Mutating a nanobody against ribosome hibernation promoting factor

Our target is ribosome hibernation promoting factor from Pseudomonadota: MHISIQANGFALTDALRAHVERRMASALGWTGARLRKLAVSLSDINGPRGGRDKRCKVQVRLAGGADVVIEDTETDLYAAIDRAANRVDRAVLRRMERQRAFAPQAQATGVADATDGGADEPAR

Our starting nanobody, numbered sequentially along the chain, is: QLQLVESGGGLVQAGGSLRLSCTASGSYYRMGWFRQGPGKEREFVAVIWASDGSTYYVDSVKGRFTISRDNAKNTLYLQMNSLKSEDTAVYYCAADSPTDPWNTYWGKGTRVTVSS

The two are predicted to dock like this:
């Protein structure tokens, strides 16, 4: 599984990358094969007098559904990552629970094509 | 490699109660319960997060099921009250390993049958 991590306006240190990877792996570990993409964007937005100006945005794409997007801003970038990871964990779990009730995995085609359903038996 | 062992399943009358247990062989980020009814896909039931003990339940079991844990025994519980025939399923314990967080570990399951 690939995690796209982008740091806007500052260096993505090894420590910061490792923290994002650990938190997102924990947050999304139950998604299994349904996790299609995970993108994390880190920003330092200017807040008044250095207020809550560290932003973490997490975008998750799941099979069969719309994206889950979580965005958190804190005074500390590690805190922003932690809070975003907790929120995306819960949001994704709820989305996956609904997908079982709302839309089962669709067939590969809009037509089952029952005329194609019988594969010829090959020679034994 | 995290091992999970469930117990506590059985046959119970509708309206009755059961308590399921799941003992883990090591550390986890979260543990929870899934179930698979006859002819159905496996569905989420309940979860507890190790970090803060917070919980989440599927709507169909809220108020009837309670997830809890005993950290000294590394054991997860599911107290199931006011059981309905719709709760008939094989119940699976699941957990994430902190050392391999992209893999979910599953128990072998314990059968719960609710008769009317």
């Amino acid at each position: 599984m690939h995690i796209s991590i982008q740091a806007n306006g500052f260096a993505l240190t090894d420590a910061l990358r490792a923290h994002v990877e650990r938190r997102m792996a924990s947050a999304l570990g139950w998604t299994g094969a349904r996790l299609r993409k995970l993108a994390v964007s880190l920003s330092d937005i200017n807040g008044p007098r250095g207020g809550r100006d560290k932003r973490c945005k997490v975008q998750v794409r799941l099979a069969g559904g719309a994206d889950v997007v979580i965005e958190d801003t804190e005074t500390d970038l590690y805190a922003a990552i932690d809070r975003a990871a907790n929120r995306v964990d819960r949001a994704v779990l709820r989305r996956m629970e609904r997908q079982r009730a709302f839309a089962p995995q669709a067939q590969a085609t809009g037509v089952a094509d029952a005329t194609d359903g019988g594969a010829d038996e090959p020679a034994r | 490699q995290l091992q999970l062992v469930e117990s506590g399943g059985g046959l119970v009358q509708a309206g009755g109660s059961l308590r399921l247990s799941c003992t883990a062989s090591g550390s986890y980020y979260r543990m929870g319960w899934f179930r698979q009814g006859p002819g159905k896909e496996r569905e989420f039931v309940a979860v507890i997060w190790a970090s803060d003990g917070s919980t989440y339940y599927v709507d169909s079991v809220k108020g009837r099921f309670t997830i809890s844990r005993d950290n000294a025994k590394n054991t997860l519980y599911l107290q199931m009250n006011s059981l309905k025939s719709e709760d008939t399923a094989v119940y699976y314990c699941a957990a994430d390993s902190p050392t391999d967080p992209w893999n979910t570990y599953w128990g072998k399951g314990t059968r719960v049958t609710v008769s009317s």

All structures and binding effects here are predicted by a model, and none is an experimental measurement.

We begin with Y29F+R30E. The binder's Tyr29 rests on target Ser26. Its Arg30 hydrogen-bonds to the target backbone at Ser26 and Ala27, lies against Trp30 and forms a salt bridge with Asp89. This variant is predicted to bind more weakly. It has no reliable pose, plausibly because glutamate repels Asp89.

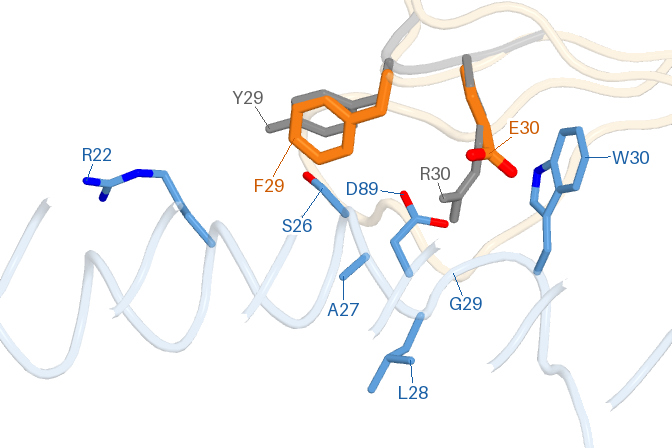
Y29F+R30E near target Ser26, Trp30 and Asp89, with old side chains gray, new ones orange and target residues blue. Each close-up shows one of several predicted models, with close polar atoms joined by dashes; only those that persist from model to model count as bonds in the text.

Next, R30E+W49D changes that arginine along with binder Trp49, which hydrogen-bonds to target Asp89 and also touches Arg90 and Leu93. The prediction is weaker binding. No convincing pose emerges, perhaps because both new carboxylates would face Asp89.

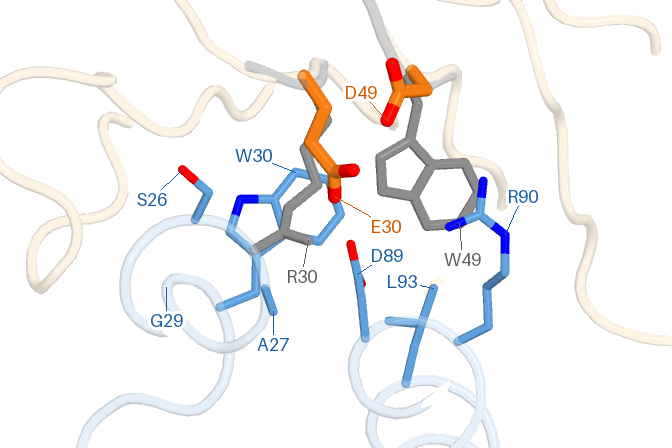
R30E+W49D beside target Asp89, Arg90 and Leu93.

R30W+Y56R replaces the same arginine and binder Tyr56, which only grazes target Leu93, Arg94 and Glu97. It too is predicted to bind more weakly. Its placement is uncertain, but tryptophan cannot preserve the salt bridge to target Asp89.

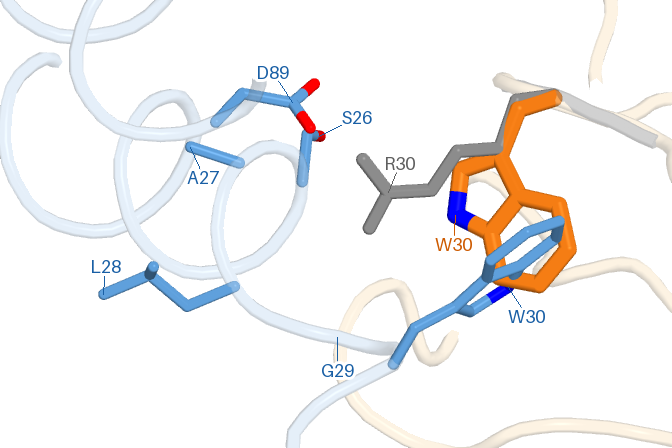
R30W near target Ser26, Trp30 and Asp89.

Now consider D96R+W102R. Binder Asp96 touches target Gly29 and hydrogen-bonds to Trp30, while binder Trp102 nestles among target Met1, Ile3, Met24, Ala25, Leu28 and Leu35. The pair is expected to bind more weakly. There is no dependable pose, and that greasy patch probably suits a charged arginine poorly.

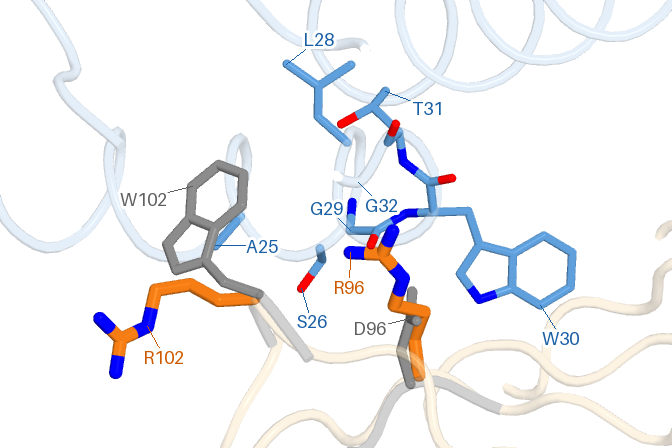
D96R+W102R near target Ala25, Leu28 and Trp30.

R30K+Y56H revisits the arginine bridging to target Asp89 and the tyrosine grazing target Glu97. This design is predicted to bind much more tightly and becomes the parent sequence. In a shifted pose, binder Lys30 keeps the salt bridge and the bond to target Ser26, and now also packs against Asp89. Binder His56 touches target Arg94 and hydrogen-bonds to Glu97, while binder Asp96 loses its hydrogen bond. A better fit to either target carboxylate could explain the gain.

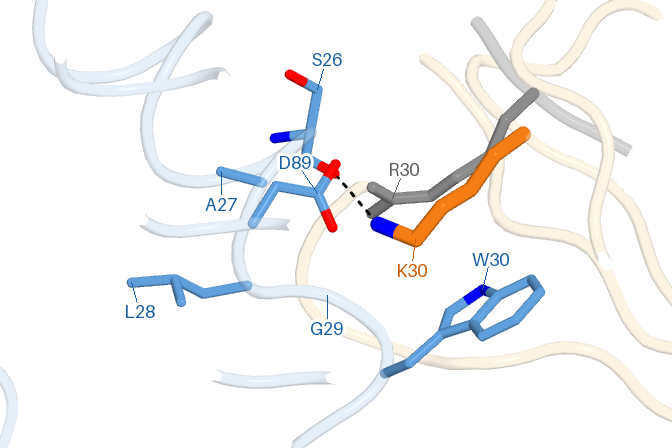
R30K among target Ser26, Trp30 and Asp89.

In Y29K+G32N, we change the tyrosine on target Ser26 and binder Gly32, which just brushes target Trp30. Predicted binding is much weaker. The model cannot place this variant confidently; one possibility is that asparagine crowds Trp30 where glycine leaves room.

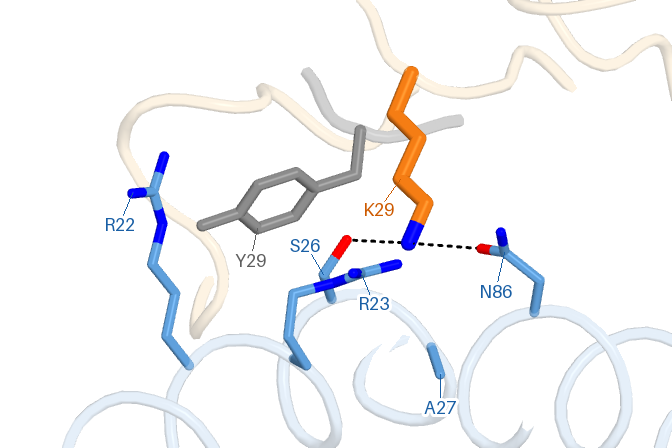
Y29K near target Arg22, Arg23 and Ser26.

P98T+T104V alters binder Pro98, which has no lasting target contact, and Thr104, which hydrogen-bonds to the backbone of target Gly29 and touches Trp30. The result is predicted to bind more tightly, and both mutations carry forward. On the binder, Thr98 remains unengaged and Val104 keeps only the tryptophan contact, while Trp49 loses target Leu93 and Trp102 loses target Ile3. Valine may suit an aromatic neighbor, but the contacts do not explain the gain.

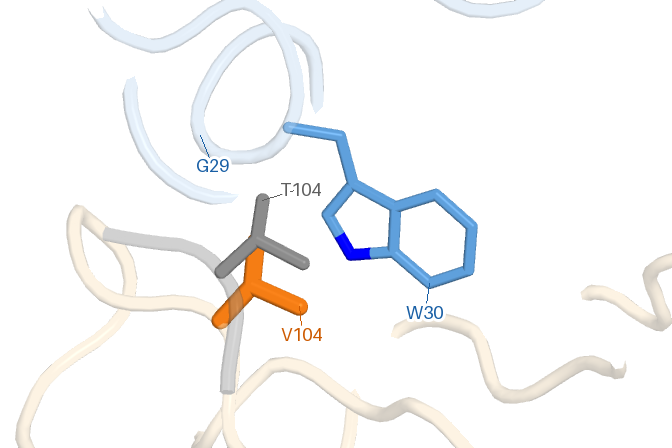
T104V beside target Gly29 and Trp30.

With W49L+V104Y, we replace the tryptophan on target Asp89 and Arg90, and the valine on target Trp30. This is predicted to bind much more weakly. Binder Leu49 touches target Asp89 and Leu93 without a hydrogen bond, while binder Tyr104 bonds to the backbone of target Trp30. The pose shifts, and binder Phe44 loses target Leu93 and Phe102, so the losses probably outweigh the new bond.

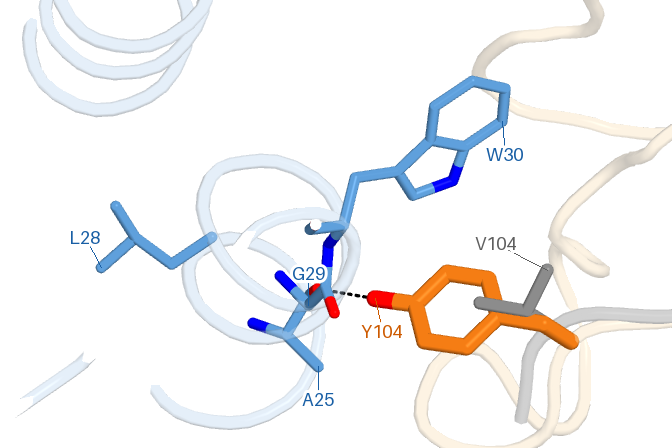
V104Y near target Leu28, Gly29 and Trp30.

Next comes H56Y+A94V. Binder His56 touches target Leu93 and Arg94 and bonds to Glu97, while binder Ala94 scarcely reaches target Trp30. Predicted to bind more tightly, this becomes the parent sequence. The tyrosine keeps those contacts and adds packing against Glu97, and the valine meets Trp30, so either larger side chain may fill spare space. The pose shifts too, pairing binder Asp59 with target Arg98, though binder Lys62 brings a like charge nearby.

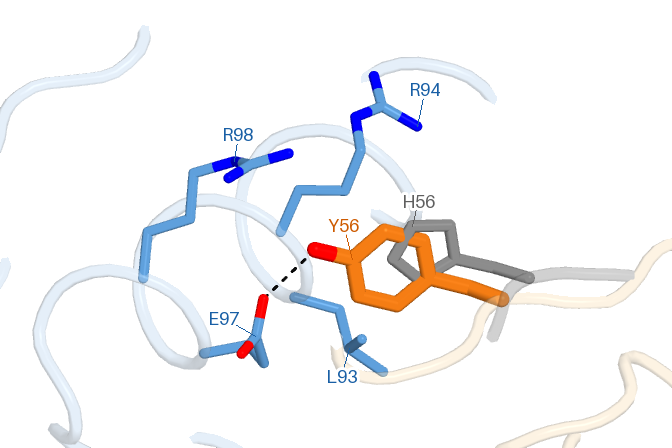
H56Y beside target Leu93, Arg94 and Glu97.

D96R+T98S changes binder Asp96, lying against target Trp30, and the unengaged Thr98. Binding is predicted to be much weaker. No trustworthy pose results; arginine may be too bulky, or unsuitably charged, for this site.

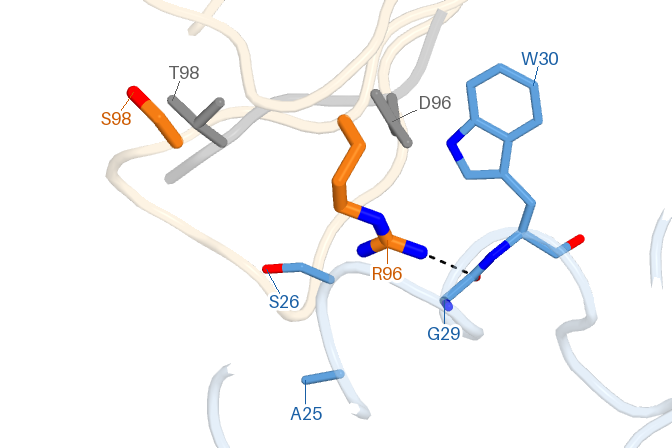
D96R+T98S near target Ser26, Gly29 and Trp30.

K30R+Y56H replaces the tyrosine on target Glu97 and the lysine, which now bonds to target Ser26, Ala27 and Asp89 and packs against Trp30, Asp89 and Leu93. The variant is predicted to bind much more weakly. Both replacements keep the polar bonds, but arginine loses the packing against Asp89 and Leu93, and histidine that against Glu97. The shifted pose also breaks the bridge to target Arg98. Since Y56H accompanies both a large gain and a large loss, we can suspect that lysine matters, though neither trial isolates it.

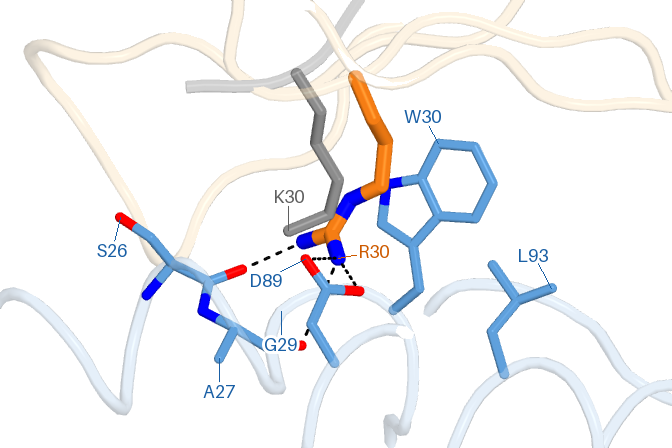
K30R among target Trp30, Asp89 and Leu93.

K30M+V104S swaps that lysine and the binder's Val104, both neighbors of target Trp30. The model predicts much weaker binding. The pose is unresolved, but methionine cannot form a salt bridge and serine offers less nonpolar surface, so either could hurt.

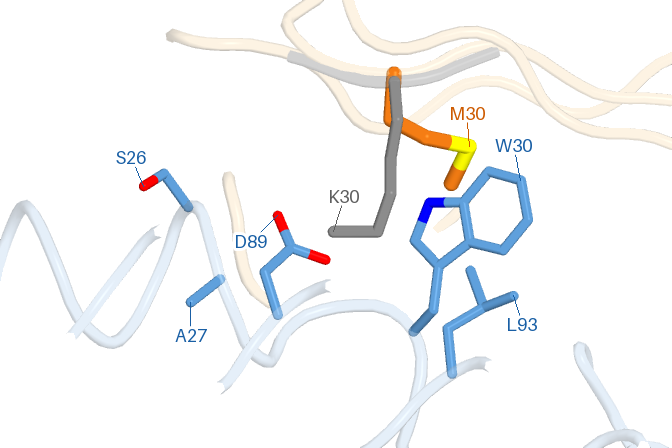
K30M near target Ser26, Trp30 and Asp89.

K30E+V94W changes the lysine together with binder Val94, which also sits against target Trp30. This pair is predicted to bind far more weakly. Lacking a reliable pose, we can only infer repulsion from target Asp89, crowding at Trp30, or both.

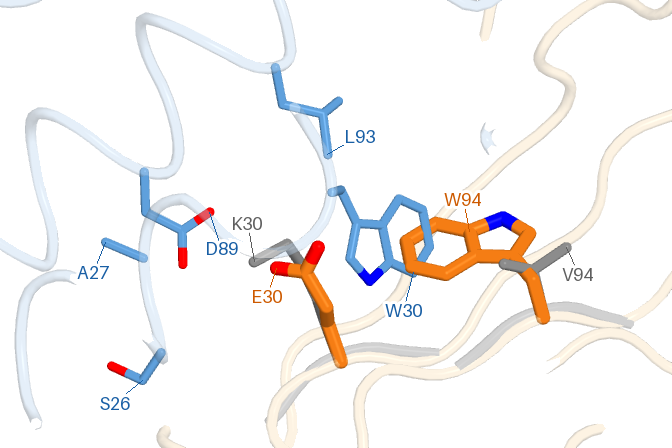
K30E+V94W near target Trp30, Asp89 and Leu93.

In S54R+P101R, the outgoing serine hydrogen-bonds to target Arg90 and the proline touches target Ala25. Much weaker binding is predicted. The nanobody adopts a different pose, with its Arg101 unengaged and its Arg54 bridging to target Glu97, close to target Arg100. Repulsion from Arg90 may disfavor the earlier arrangement.

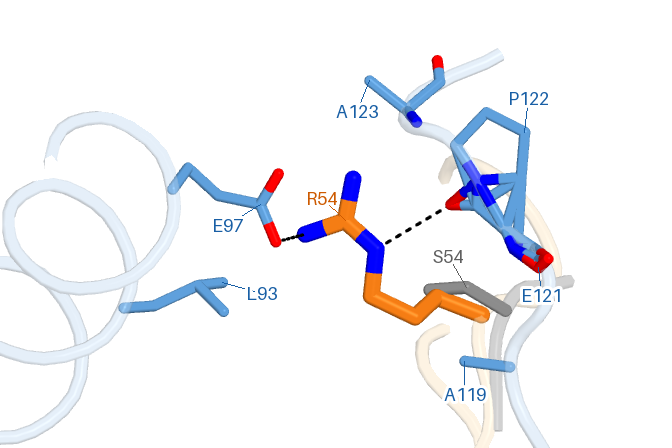
S54R near target Leu93 and Glu97.

G32N+D96S takes us back to target Trp30, brushed by the glycine and contacted by the aspartate. The design is predicted to bind much more weakly. As with the earlier G32N variant, no clear pose appears, which fits crowding, although each has a second mutation.

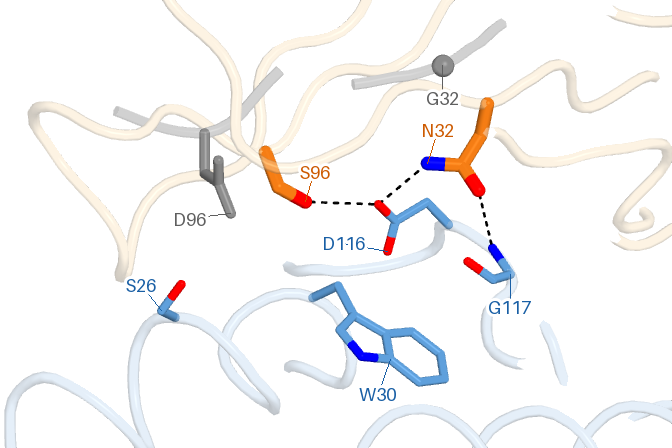
G32N+D96S near target Ser26 and Trp30.

Y29H+S54F replaces the tyrosine resting on target Ser26 and the serine bonded to target Arg90. It is predicted to bind more weakly. The histidine keeps Ser26 and adds a hydrogen bond to target Asp89, while the phenylalanine merely leans on Arg90. The cost may lie in the lost serine bond, or in binder Asp59 and Asp96 losing target Arg98 and Trp30, respectively.

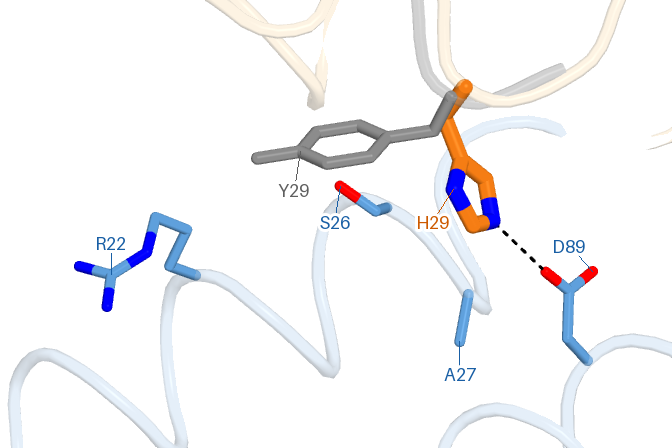
Y29H beside target Ser26 and Asp89.

M31Y+W49D changes binder Met31, at the fringe of target Trp30, and the tryptophan spanning target Asp89, Arg90 and Leu93. Predicted binding weakens greatly. Placement is uncertain, but trading a broad ring for a negative charge beside Asp89 is a likely contributor.

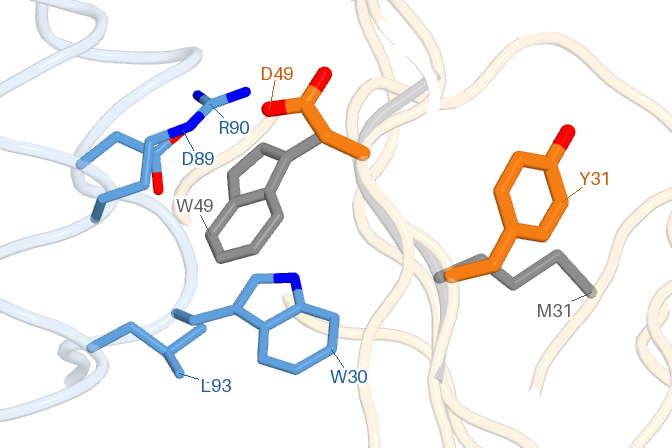
M31Y+W49D near target Trp30, Asp89 and Arg90.

K30T+W102M replaces the lysine paired with target Asp89 and the tryptophan on the patch around target Leu28. This variant is predicted to bind much more weakly. It finds no firm pose, perhaps because threonine lacks the reach and charge, and methionine covers less surface.

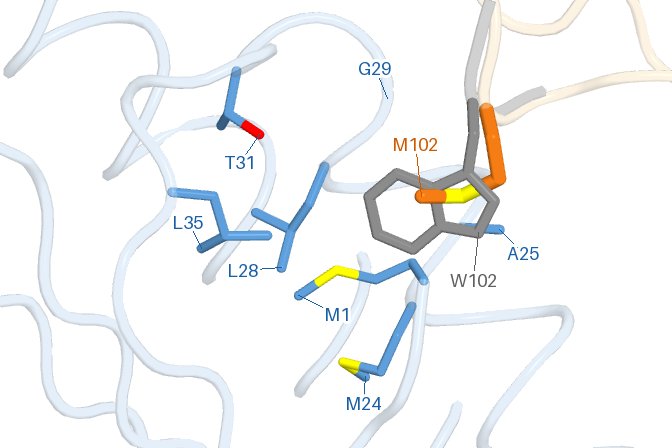
W102M among target Met1, Met24, Leu28 and Leu35.

Y29N+V104L changes the tyrosine on target Ser26 and the valine on target Trp30. It is predicted to bind about as tightly, and the parent sequence stays. The pose shifts, yet both contacts survive and asparagine adds a hydrogen bond to Ser26, suggesting some tolerance at these positions.

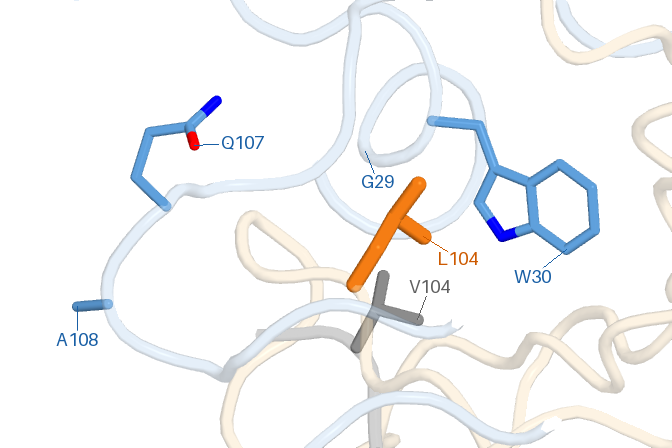
V104L beside target Gly29 and Trp30.

The best design, R30K+A94V+P98T+T104V, is predicted to bind much more tightly than the starting nanobody, with a confidently modelled interface: QLQLVESGGGLVQAGGSLRLSCTASGSYYKMGWFRQGPGKEREFVAVIWASDGSTYYVDSVKGRFTISRDNAKNTLYLQMNSLKSEDTAVYYCVADSTTDPWNVYWGKGTRVTVSS

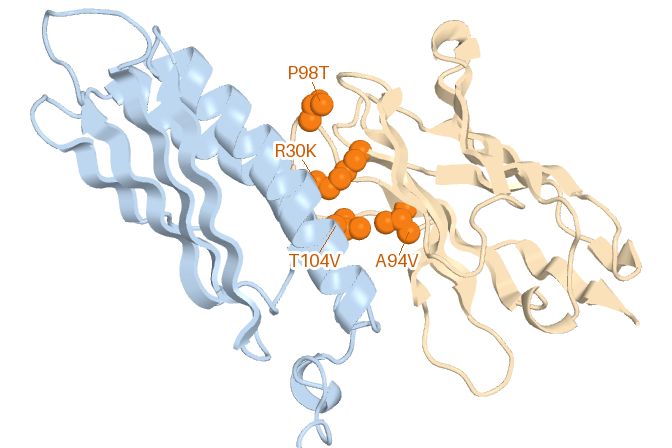
The final complex, with the target pale blue, the binder pale orange and the changed side chains as orange spheres.

So what does this target want? The predictions favor lysine at binder position 30, reaching both target Asp89 and the backbone of Ser26 and Ala27. They favor surrounding target Trp30 with nonpolar binder residues: Phe34, Val47 and modest aliphatic side chains at 94 and 104. They also favor broad aromatic rings on the binder, with Trp102 on the hydrophobic patch, and Trp49 and Tyr56 packing along a target helix and hydrogen-bonding to its Asp89 and Glu97.

Because the mutations come in pairs, advice on single positions remains an inference. Still, the predictions favor keeping the binder's small Gly32 and Ser54 and its Asp96, and avoiding acidic or uncharged residues at 30, aspartate at 49, and large rings at 94 or 104.